User: How can a nanobody grip a site that combines exposed aromatic rings, charged side chains and a glycine-rich loop offering mostly backbone? The target is a DUF4177 domain-containing protein from Prevotellaceae.

Target sequence: MWGIYYKVNGKGQYKNYMDGTYTEMKKASDELIARATAKGFKMIRRAQGTGGVNLTYSDGKTRVEIVYVENERDREWLAFFDKCQAEREAKAA

Starting nanobody: QVQLVESGGGLVQPGGSLRLSCAASGFTISTAFMGWYRQAPGKQRELVARFAEGVSADYADSVKGRFTISGDNAKNTVYLQMNSLKPEDTAVYYCNARLLVGGYYFDYYDYWGQGTQVTVSS

Backbone model:
């Protein structure tokens, strides 16, 4: 099971865009990237690690992180990471 | 060289308590995501507890209210206090450290200890 998640300008929690098979994820990703490109967004970063792939797109004002995860453990880890960031941000405010 | 060394496992009766320790070297525990996992015979390794500096801990539902994860930064050591132990808690307990590369959740190193056996039996 694949998931696409995203975060705008590094704020808040990662939001789920879709869950599906590899083929469904690939189709959804191609459509999402085509829309972003049509709006003037360009890839400014691609990172690939043990837990998945992260793409960052920007139009110079807005930055969108797109994250691809394959399995349930990485999804649970993403949720824990979001919790950690939220709690740390709340303490810093 | 990152190293995690668990200790404190053993045989206890139901209702008893144990405190597991995980001494870390090669990194500072306050910069990592620290956790305890366990694996019973014939089962997959499962999360027991995890936390990070300044963040409330996560617990498996099966251990909430009985187990407590904590850290001592001065000793670079993580603990698991296990109370009200049940036969179902019998497993090898593993310390885990997840160190992020560049601050990205997907890019990390996982380090594991060799495990310590906990057996809860009358």
């Amino acid at each position: 099971m694949w998931g696409i998640y995203y975060k705008v300008n590094g704020k808040g929690q990662y939001k789920n865009y879709m869950d599906g098979t590899y083929t469904e994820m690939k189709k959804a990703s191609d459509e999402l990237i085509a829309r972003a490109t049509a709006k003037g967004f360009k890839m400014i970063r691609r990172a690939q690690g043990t837990g998945g792939v992260n793409l960052t797109y920007s139009d110079g004002k807005t930055r969108v992180e797109i994250v691809y995860v394959e399995n349930e453990r990485d999804r649970e880890w993403l949720a824990f990471f979001d919790k950690c960031q939220a709690e740390r941000e709340a303490k810093a405010a | 060289q990152v190293q995690l060394v668990e200790s404190g496992g053993g045989l206890v009766q139901p209702g008893g308590s144990l405190r597991l320790s995980c001494a870390a070297s090669g990194f500072t525990i306050s910069t990592a995501f620290m956790g305890w996992y366990r694996q019973a015979p014939g089962k997959q390794r499962e999360l027991v507890a995890r936390f990070a500096e300044g963040v409330s801990a996560d617990y498996a539902d099966s251990v909430k209210g009985r187990f407590t994860i904590s850290g001592d930064n001065a000793k670079n050591t993580v603990y698991l206090q296990m109370n009200s132990l049940k036969p179902e808690d019998t497993a090898v307990y593993y310390c885990n450290a997840r160190l992020l590369v560049g601050g990205y959740y997907f890019d990390y190193y996982d380090y594991w200890g060799q495990g310590t056996q906990v057996t809860v039996s009358s």

Expert: It has to cover nonpolar surface without burying polar groups unpaired. A target helix presents W77, F80, F81 and C84 among the charged R73, K83, E87 and R88, and the loop runs from G49 to G52. The binder's CDR1 and CDR2 meet the helix, while CDR3 reaches both helix and loop. All structures and binding effects here are computed, not measured. Numbering is sequential along each chain, with no antibody scheme.

User: With the starting nanobody as the baseline, what does F33L/V55Q/Y108S do?

Expert: This candidate is predicted to be deleterious. In the baseline, binder F33 in CDR1 lies against target W77, F80, F81 and C84, V55 in CDR2 against target C84 and R88, and Y108 in CDR3 against target T50 and G51. Smaller or more polar replacements plausibly cover less surface, but no reliable pose shows which edit matters.

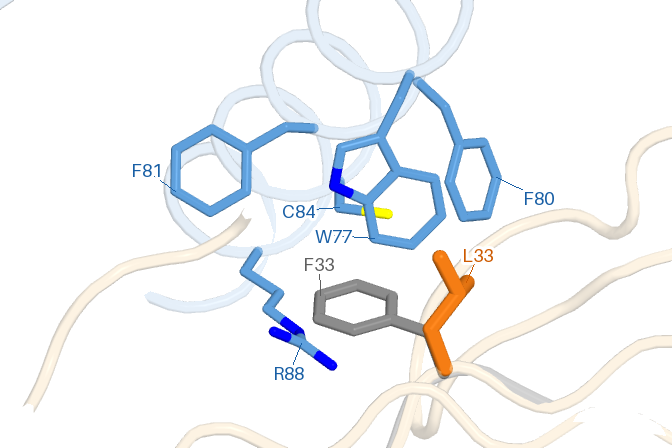
F33L is overlaid on the baseline pose near target W77, F80 and F81, with the old side chain gray, the new one orange and target residues blue. Here and below, any dashes link polar atoms that lie close in one sampled model; the text follows the consensus of the predictions, so the two can differ.

User: What about D58W/Y108K?

Expert: The pair is expected to hurt. Binder D58 in CDR2 touches target F80 and forms a salt bridge with K83, which tryptophan cannot reproduce. Lysine at 108 removes the ring beside the target loop. Either loss could matter, though the candidate's placement is uncertain.

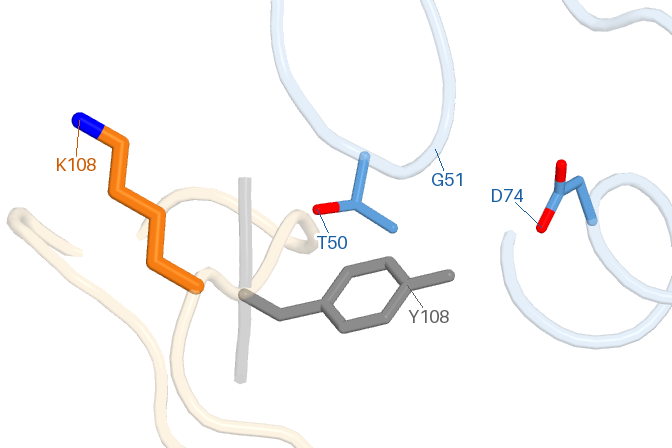
Y108K is laid onto the baseline pose beside target T50, G51 and D74.

User: How does V55P/Y104N fare?

Expert: It is predicted to destabilize the complex. Proline constrains the CDR2 backbone where valine meets target C84 and R88, and asparagine removes a CDR3 ring resting on target R45. Without a dependable pose, both remain possible causes.

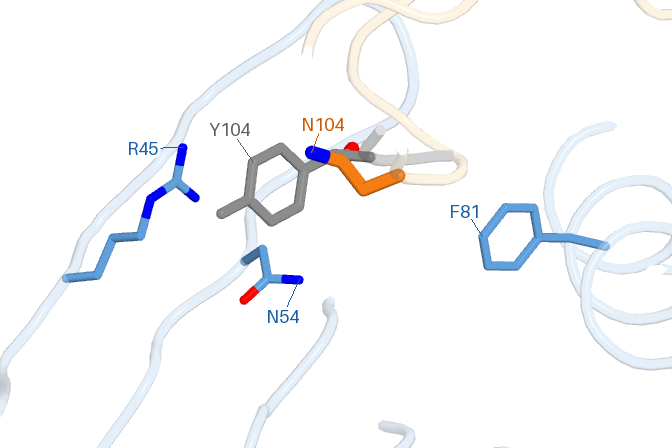
Y104N is superimposed on the baseline pose near target R45, N54 and F81.

User: And R50K/D58S/Y105L?

Expert: This candidate is predicted to be neutral, so the baseline stays. In CDR2, binder K50 keeps arginine's contacts with target W77 and F80 and adds a hydrogen bond to the E76 backbone. Binder S58 holds target K83 by a hydrogen bond instead of a salt bridge. In CDR3, L105 keeps target F81 but trades W77 and L78 for Y14. Binder R98 gains a salt bridge to target D74, while binder L100 leaves target F81. Gains and losses appear to cancel.

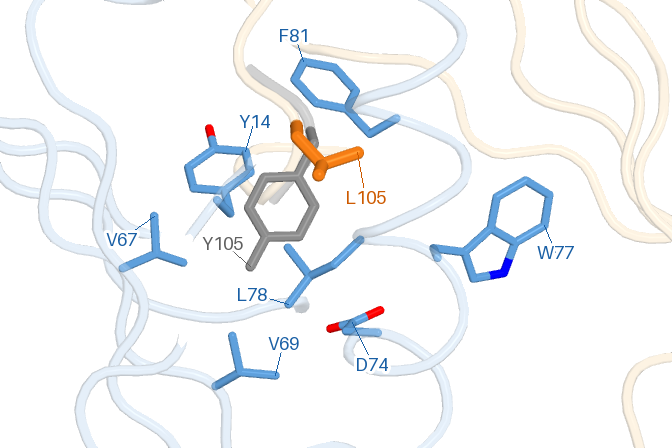
Y105L is shown among target Y14, W77, L78 and F81.

User: What happens with F33Q/R98Y?

Expert: These edits are expected to hurt. Binder R98 in CDR3 rests on target W77 near the like-charged R73. Tyrosine would remove that repulsion, but glutamine at 33 replaces a ring facing the target's aromatic patch with a polar amide. No trustworthy pose emerges, and the two effects cannot be separated.

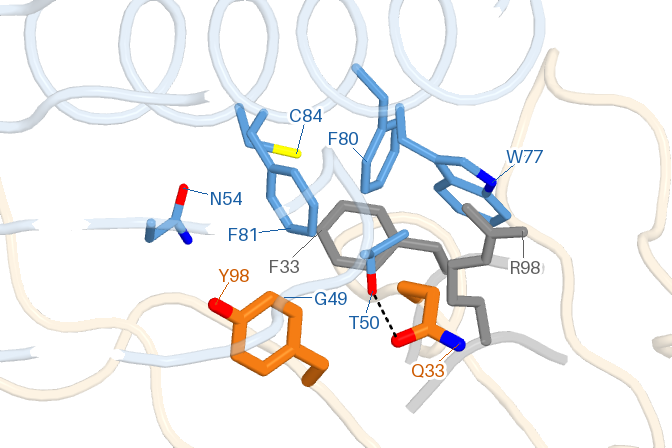
F33Q and R98Y appear with target T50, W77, F80 and F81.

User: What does Y105N do alone?

Expert: It is predicted to be beneficial and becomes the baseline. The tyrosine lies against target W77, L78 and F81. Asparagine keeps the F81 contact, hydrogen-bonds to target Y14 and N54, and uses its backbone to bond with W77. Binder L100 and F106 now reach target W77, which binder R50 leaves, and F106 gains a backbone-to-backbone hydrogen bond with target G49. A small amide seems to suit the polar groups here and let CDR3 settle closer.

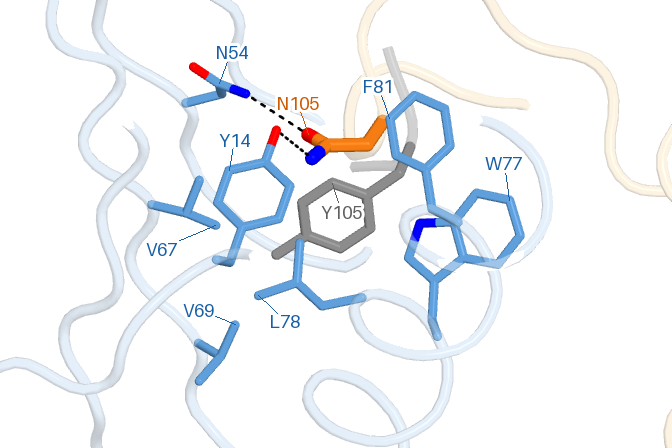
Y105N is shown with target Y14, N54, W77 and F81.

User: From that baseline, what about V55F/D58S/F106A?

Expert: The combination is predicted to be strongly deleterious. Binder F106 in CDR3 spans target G51, G52, V67, V69, D74, W77 and L78, far more than alanine can cover. The other edits add bulk beside target C84 and R88 and remove the charge paired with K83. The new contacts cannot be assigned reliably.

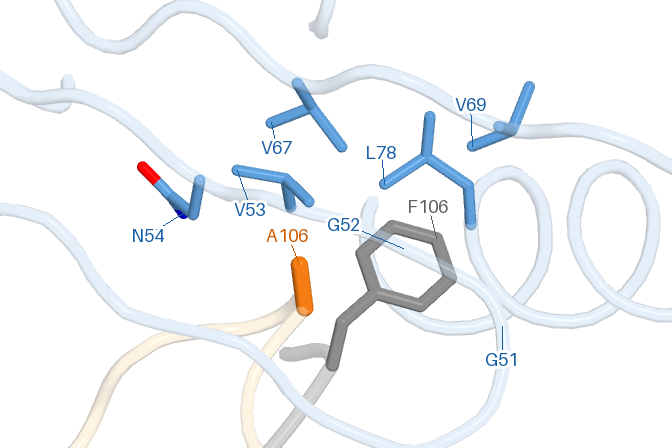
F106A is drawn near target G51, G52, V67 and L78.

User: And F106A by itself?

Expert: It is expected to hurt. Of the ring's broad packing, alanine retains only target V67. Binder N105 gains packing against target Y14 but loses its hydrogen bond to N54, and binder Y108 loses target W77. In this baseline, the ring seems both to fill space and to position its neighbors.

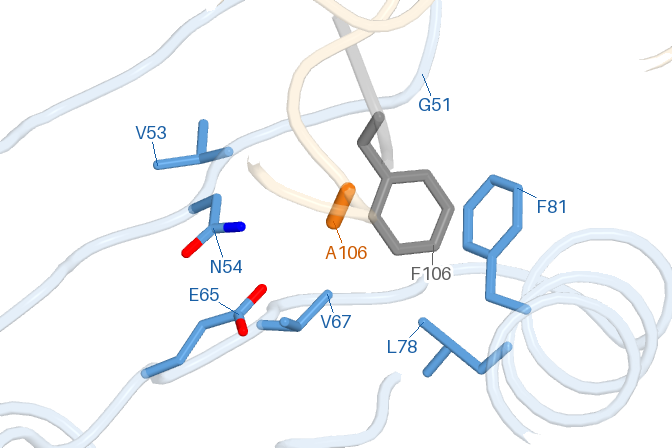
F106A appears beside target N54, V67 and L78.

User: How about Y104S/N105Y/Y108L?

Expert: This candidate is predicted to destabilize the complex greatly, and its pose is unresolved. Restoring tyrosine at 105 removes the amide that bonds to target Y14 and N54. The binder also gives up the Y104 ring against target R45 and A47, and the Y108 side chain that touches target T50, G51 and W77 and bonds to the G51 backbone. No single loss can be blamed.

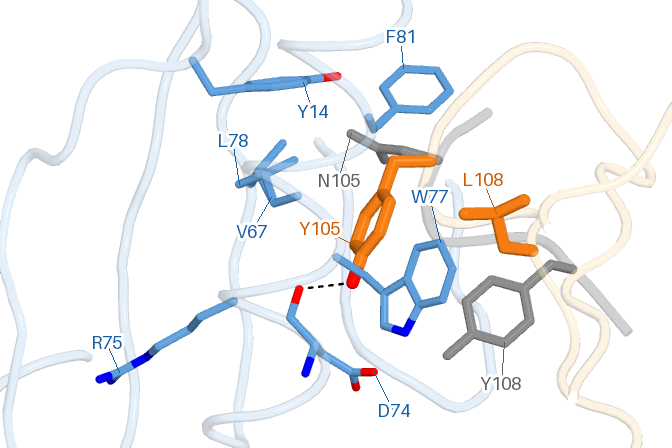
N105Y and Y108L are shown with target Y14, D74, W77 and F81.

User: What is the prediction for V55E/F106Q?

Expert: It is expected to hurt badly. Glutamate puts a charge where valine covers target C84 and R88, and glutamine replaces a ring lying against target V67, V69 and L78. Burying polar groups there may be costly, although no credible pose supports a firmer explanation.

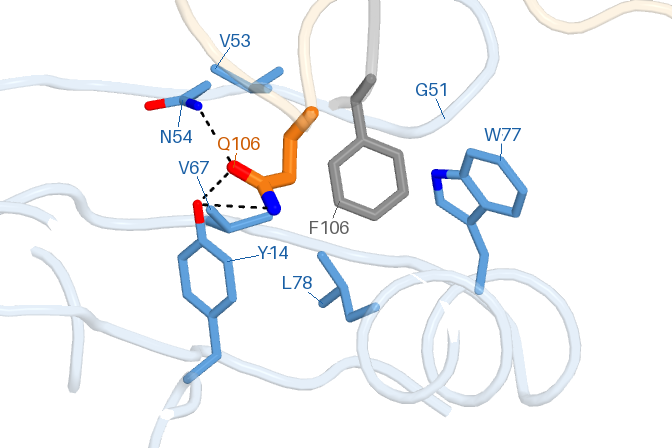
F106Q is drawn among target V67, W77 and L78.

User: And V55I/G103A/F106I?

Expert: It is predicted to be deleterious, though with some doubt. Binder I55 adds target E87 to valine's contacts, while CDR3 position 103 goes from grazing target F81 to no lasting contact. Binder I106 leaves the helix for target A47, Q48 and N54, staying against the loop and pairing with the T50 and G51 backbone. Meanwhile, binder E53 and S56 lose their backbone hydrogen bonds to the helix, which may outweigh the gains.

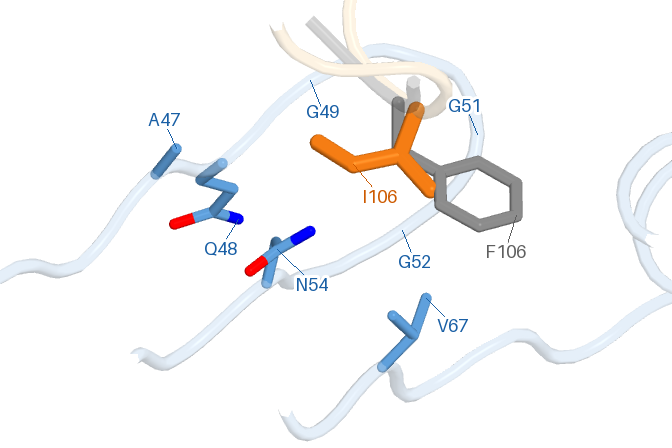
F106I is shown near target A47, Q48, G51 and N54.

User: What does D107F/Y108L do?

Expert: The pair is predicted to destabilize the complex. Binder D107 in CDR3 only brushes target A47 and G49, whereas phenylalanine reaches target V67, V69, L78 and F81. Binder L108 meets target Q48 and G49 in place of T50, G51 and W77. The pose shifts, and binder N105 loses its hydrogen bonds to target Y14 and W77, so the new packing may come at the expense of existing bonds.

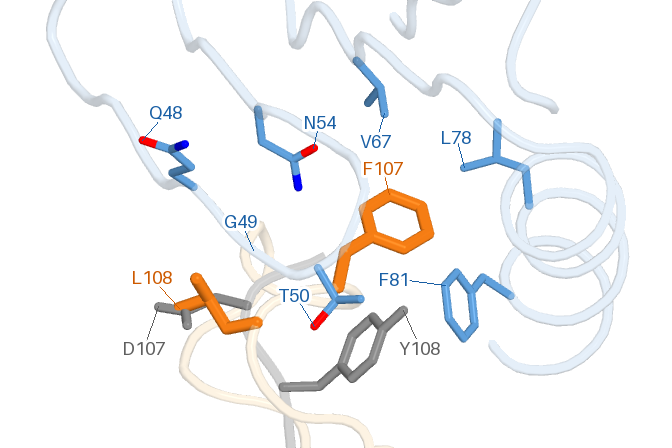
D107F and Y108L appear with target Q48, G49, V67 and F81.

User: What about F106W?

Expert: This edit is predicted to be highly deleterious. Phenylalanine fits between the target's loop, strand and helix, and the larger indole may be too bulky for that space. That is an inference, since the candidate has no well-defined placement.

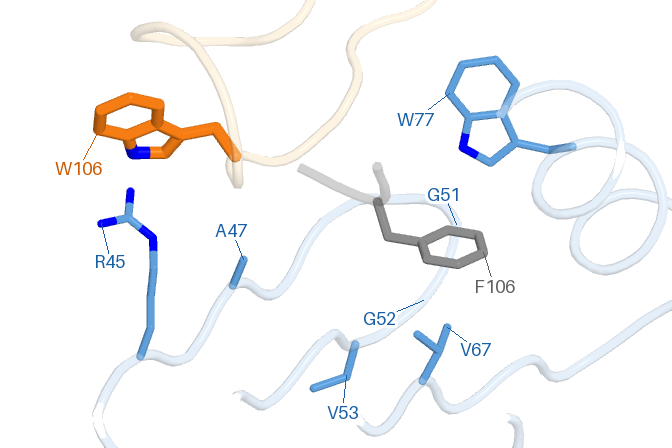
F106W is overlaid on the baseline pose near target G51, V67 and W77.

User: How does R50F/F106A/D110E fare?

Expert: It is expected to help, and all three edits enter the baseline. Binder R50 touches only target F80, while phenylalanine covers E76, W77 and F80, a natural match for an aromatic surface. In CDR3, D110 has no steady partner, but the longer glutamate forms a salt bridge with target R73. Binder A106 now meets target Y14, W77 and F81, and N105 loses its bonds to target N54 and W77. Binder Y37, L47 and A52 gain helix contacts. Since F106A alone is expected to hurt, its companions probably compensate for it or change its setting.

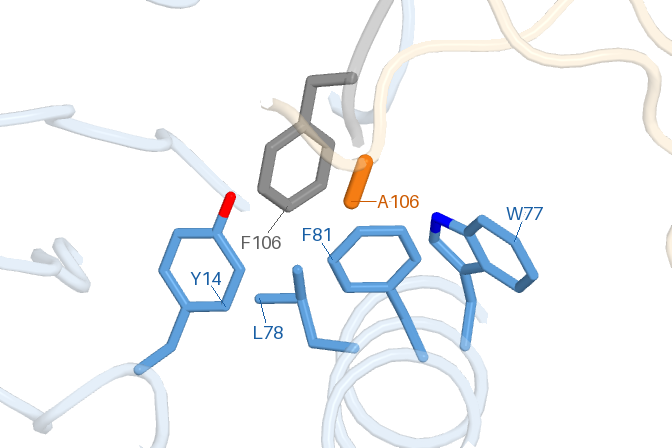
F106A is shown near target Y14, W77, L78 and F81, with the old binder laid onto the new pose.

User: From there, what does V101I/Y104S do?

Expert: It is predicted to stabilize the complex greatly and becomes the baseline. In CDR3, V101 only skims target R45, and isoleucine makes no steady contact. Binder Y104 has just glancing contacts with target R63, E65 and F81, whereas serine sits against N54. Binder N105 regains its hydrogen bonds to target N54 and W77, and A106 leaves target W77 and F81 and lies along the glycine-rich loop. Binder D107 loses a salt bridge to target R45. Removing a poorly engaged ring may let CDR3 reseat, but neither edit is tested alone.

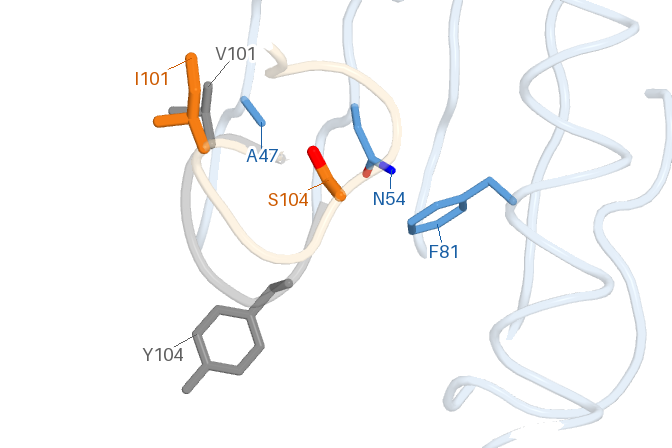
Y104S and V101I appear near target A47, N54 and F81, with the old binder superimposed on the new pose.

User: What about F50V/E53D/G54E?

Expert: These CDR2 edits are expected to hurt severely. Valine removes the ring covering target E76, W77 and F80. Binder E53 and G54 use their backbones to bond with target R88 and K91, respectively, and replacing the flexible glycine could distort that geometry. The pose is too uncertain to tell these causes apart.

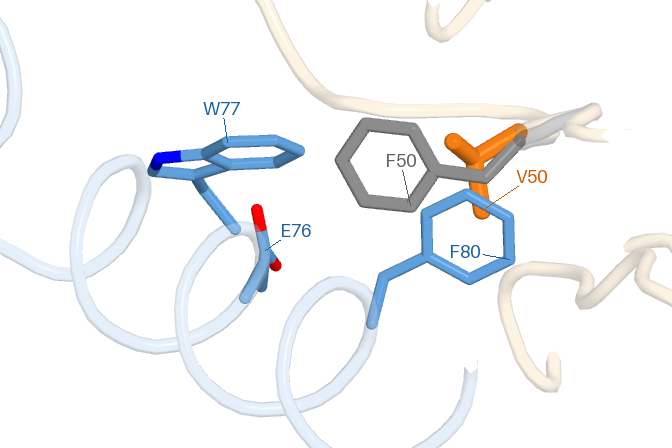
F50V is laid onto the baseline pose beside target E76, W77 and F80.

User: And F50L/D107W?

Expert: This candidate is predicted to be strongly deleterious. Leucine at 50 keeps target F80 but loses E76 and W77. Tryptophan at 107 rests on target A47 and N54, where aspartate merely grazes Q48 and G49. Binder S104 loses target N54, and binder A57 loses its backbone bond to target K83. Thinner helix coverage and crowding in CDR3 could both contribute.

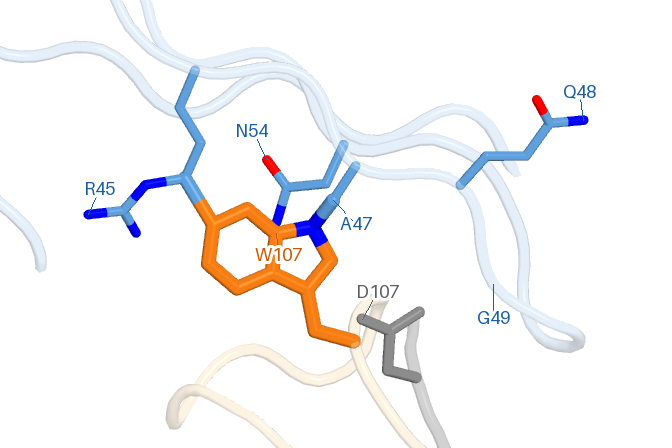
D107W is drawn with target A47, Q48, G49 and N54.

User: Which design is best overall?

Expert: The one carrying R50F/V101I/Y104S/Y105N/F106A/D110E, a set predicted to stabilize the complex greatly relative to the start.

Final sequence: QVQLVESGGGLVQPGGSLRLSCAASGFTISTAFMGWYRQAPGKQRELVAFFAEGVSADYADSVKGRFTISGDNAKNTVYLQMNSLKPEDTAVYYCNARLLIGGSNADYYEYWGQGTQVTVSS

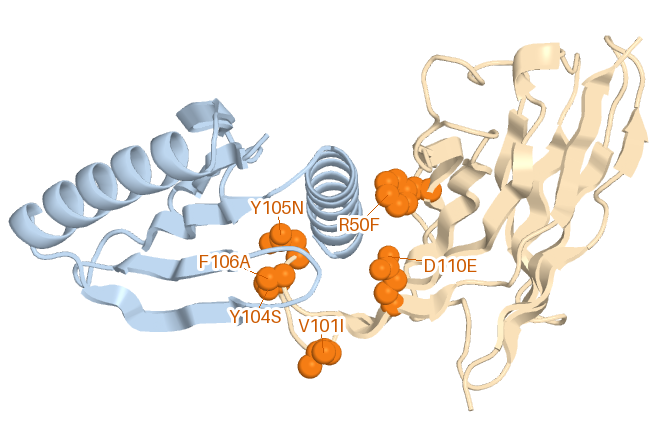
The whole final complex shows the target in pale blue and the binder in pale orange, with side chains that differ from the start as orange spheres.

User: What does this target want from a binder?

Expert: Along the helix, the predictions favor phenylalanines at binder positions 33 and 50 over target W77 and F80, supported by compact nonpolar V55 and L100. Around that patch they favor polar partners: binder S56 for target K83 and E87, D58 for target K83, and E110 for target R73, alongside CDR2 backbone hydrogen bonds. These preferences rest on modelled contacts and combined edits, so individual contributions are uncertain.

In CDR3, the clearest single gain is asparagine at 105, bonding to target N54 and W77. The predictions also favor small S104 and A106 in the final setting, where the A106 backbone pairs with target G49, T50 and G51 and binder Y108 covers the loop. They disfavor tryptophan at 106, alanine there without accompanying edits, and combinations that put bulky rings at 107 or strip the rings from 33, 50 or 108.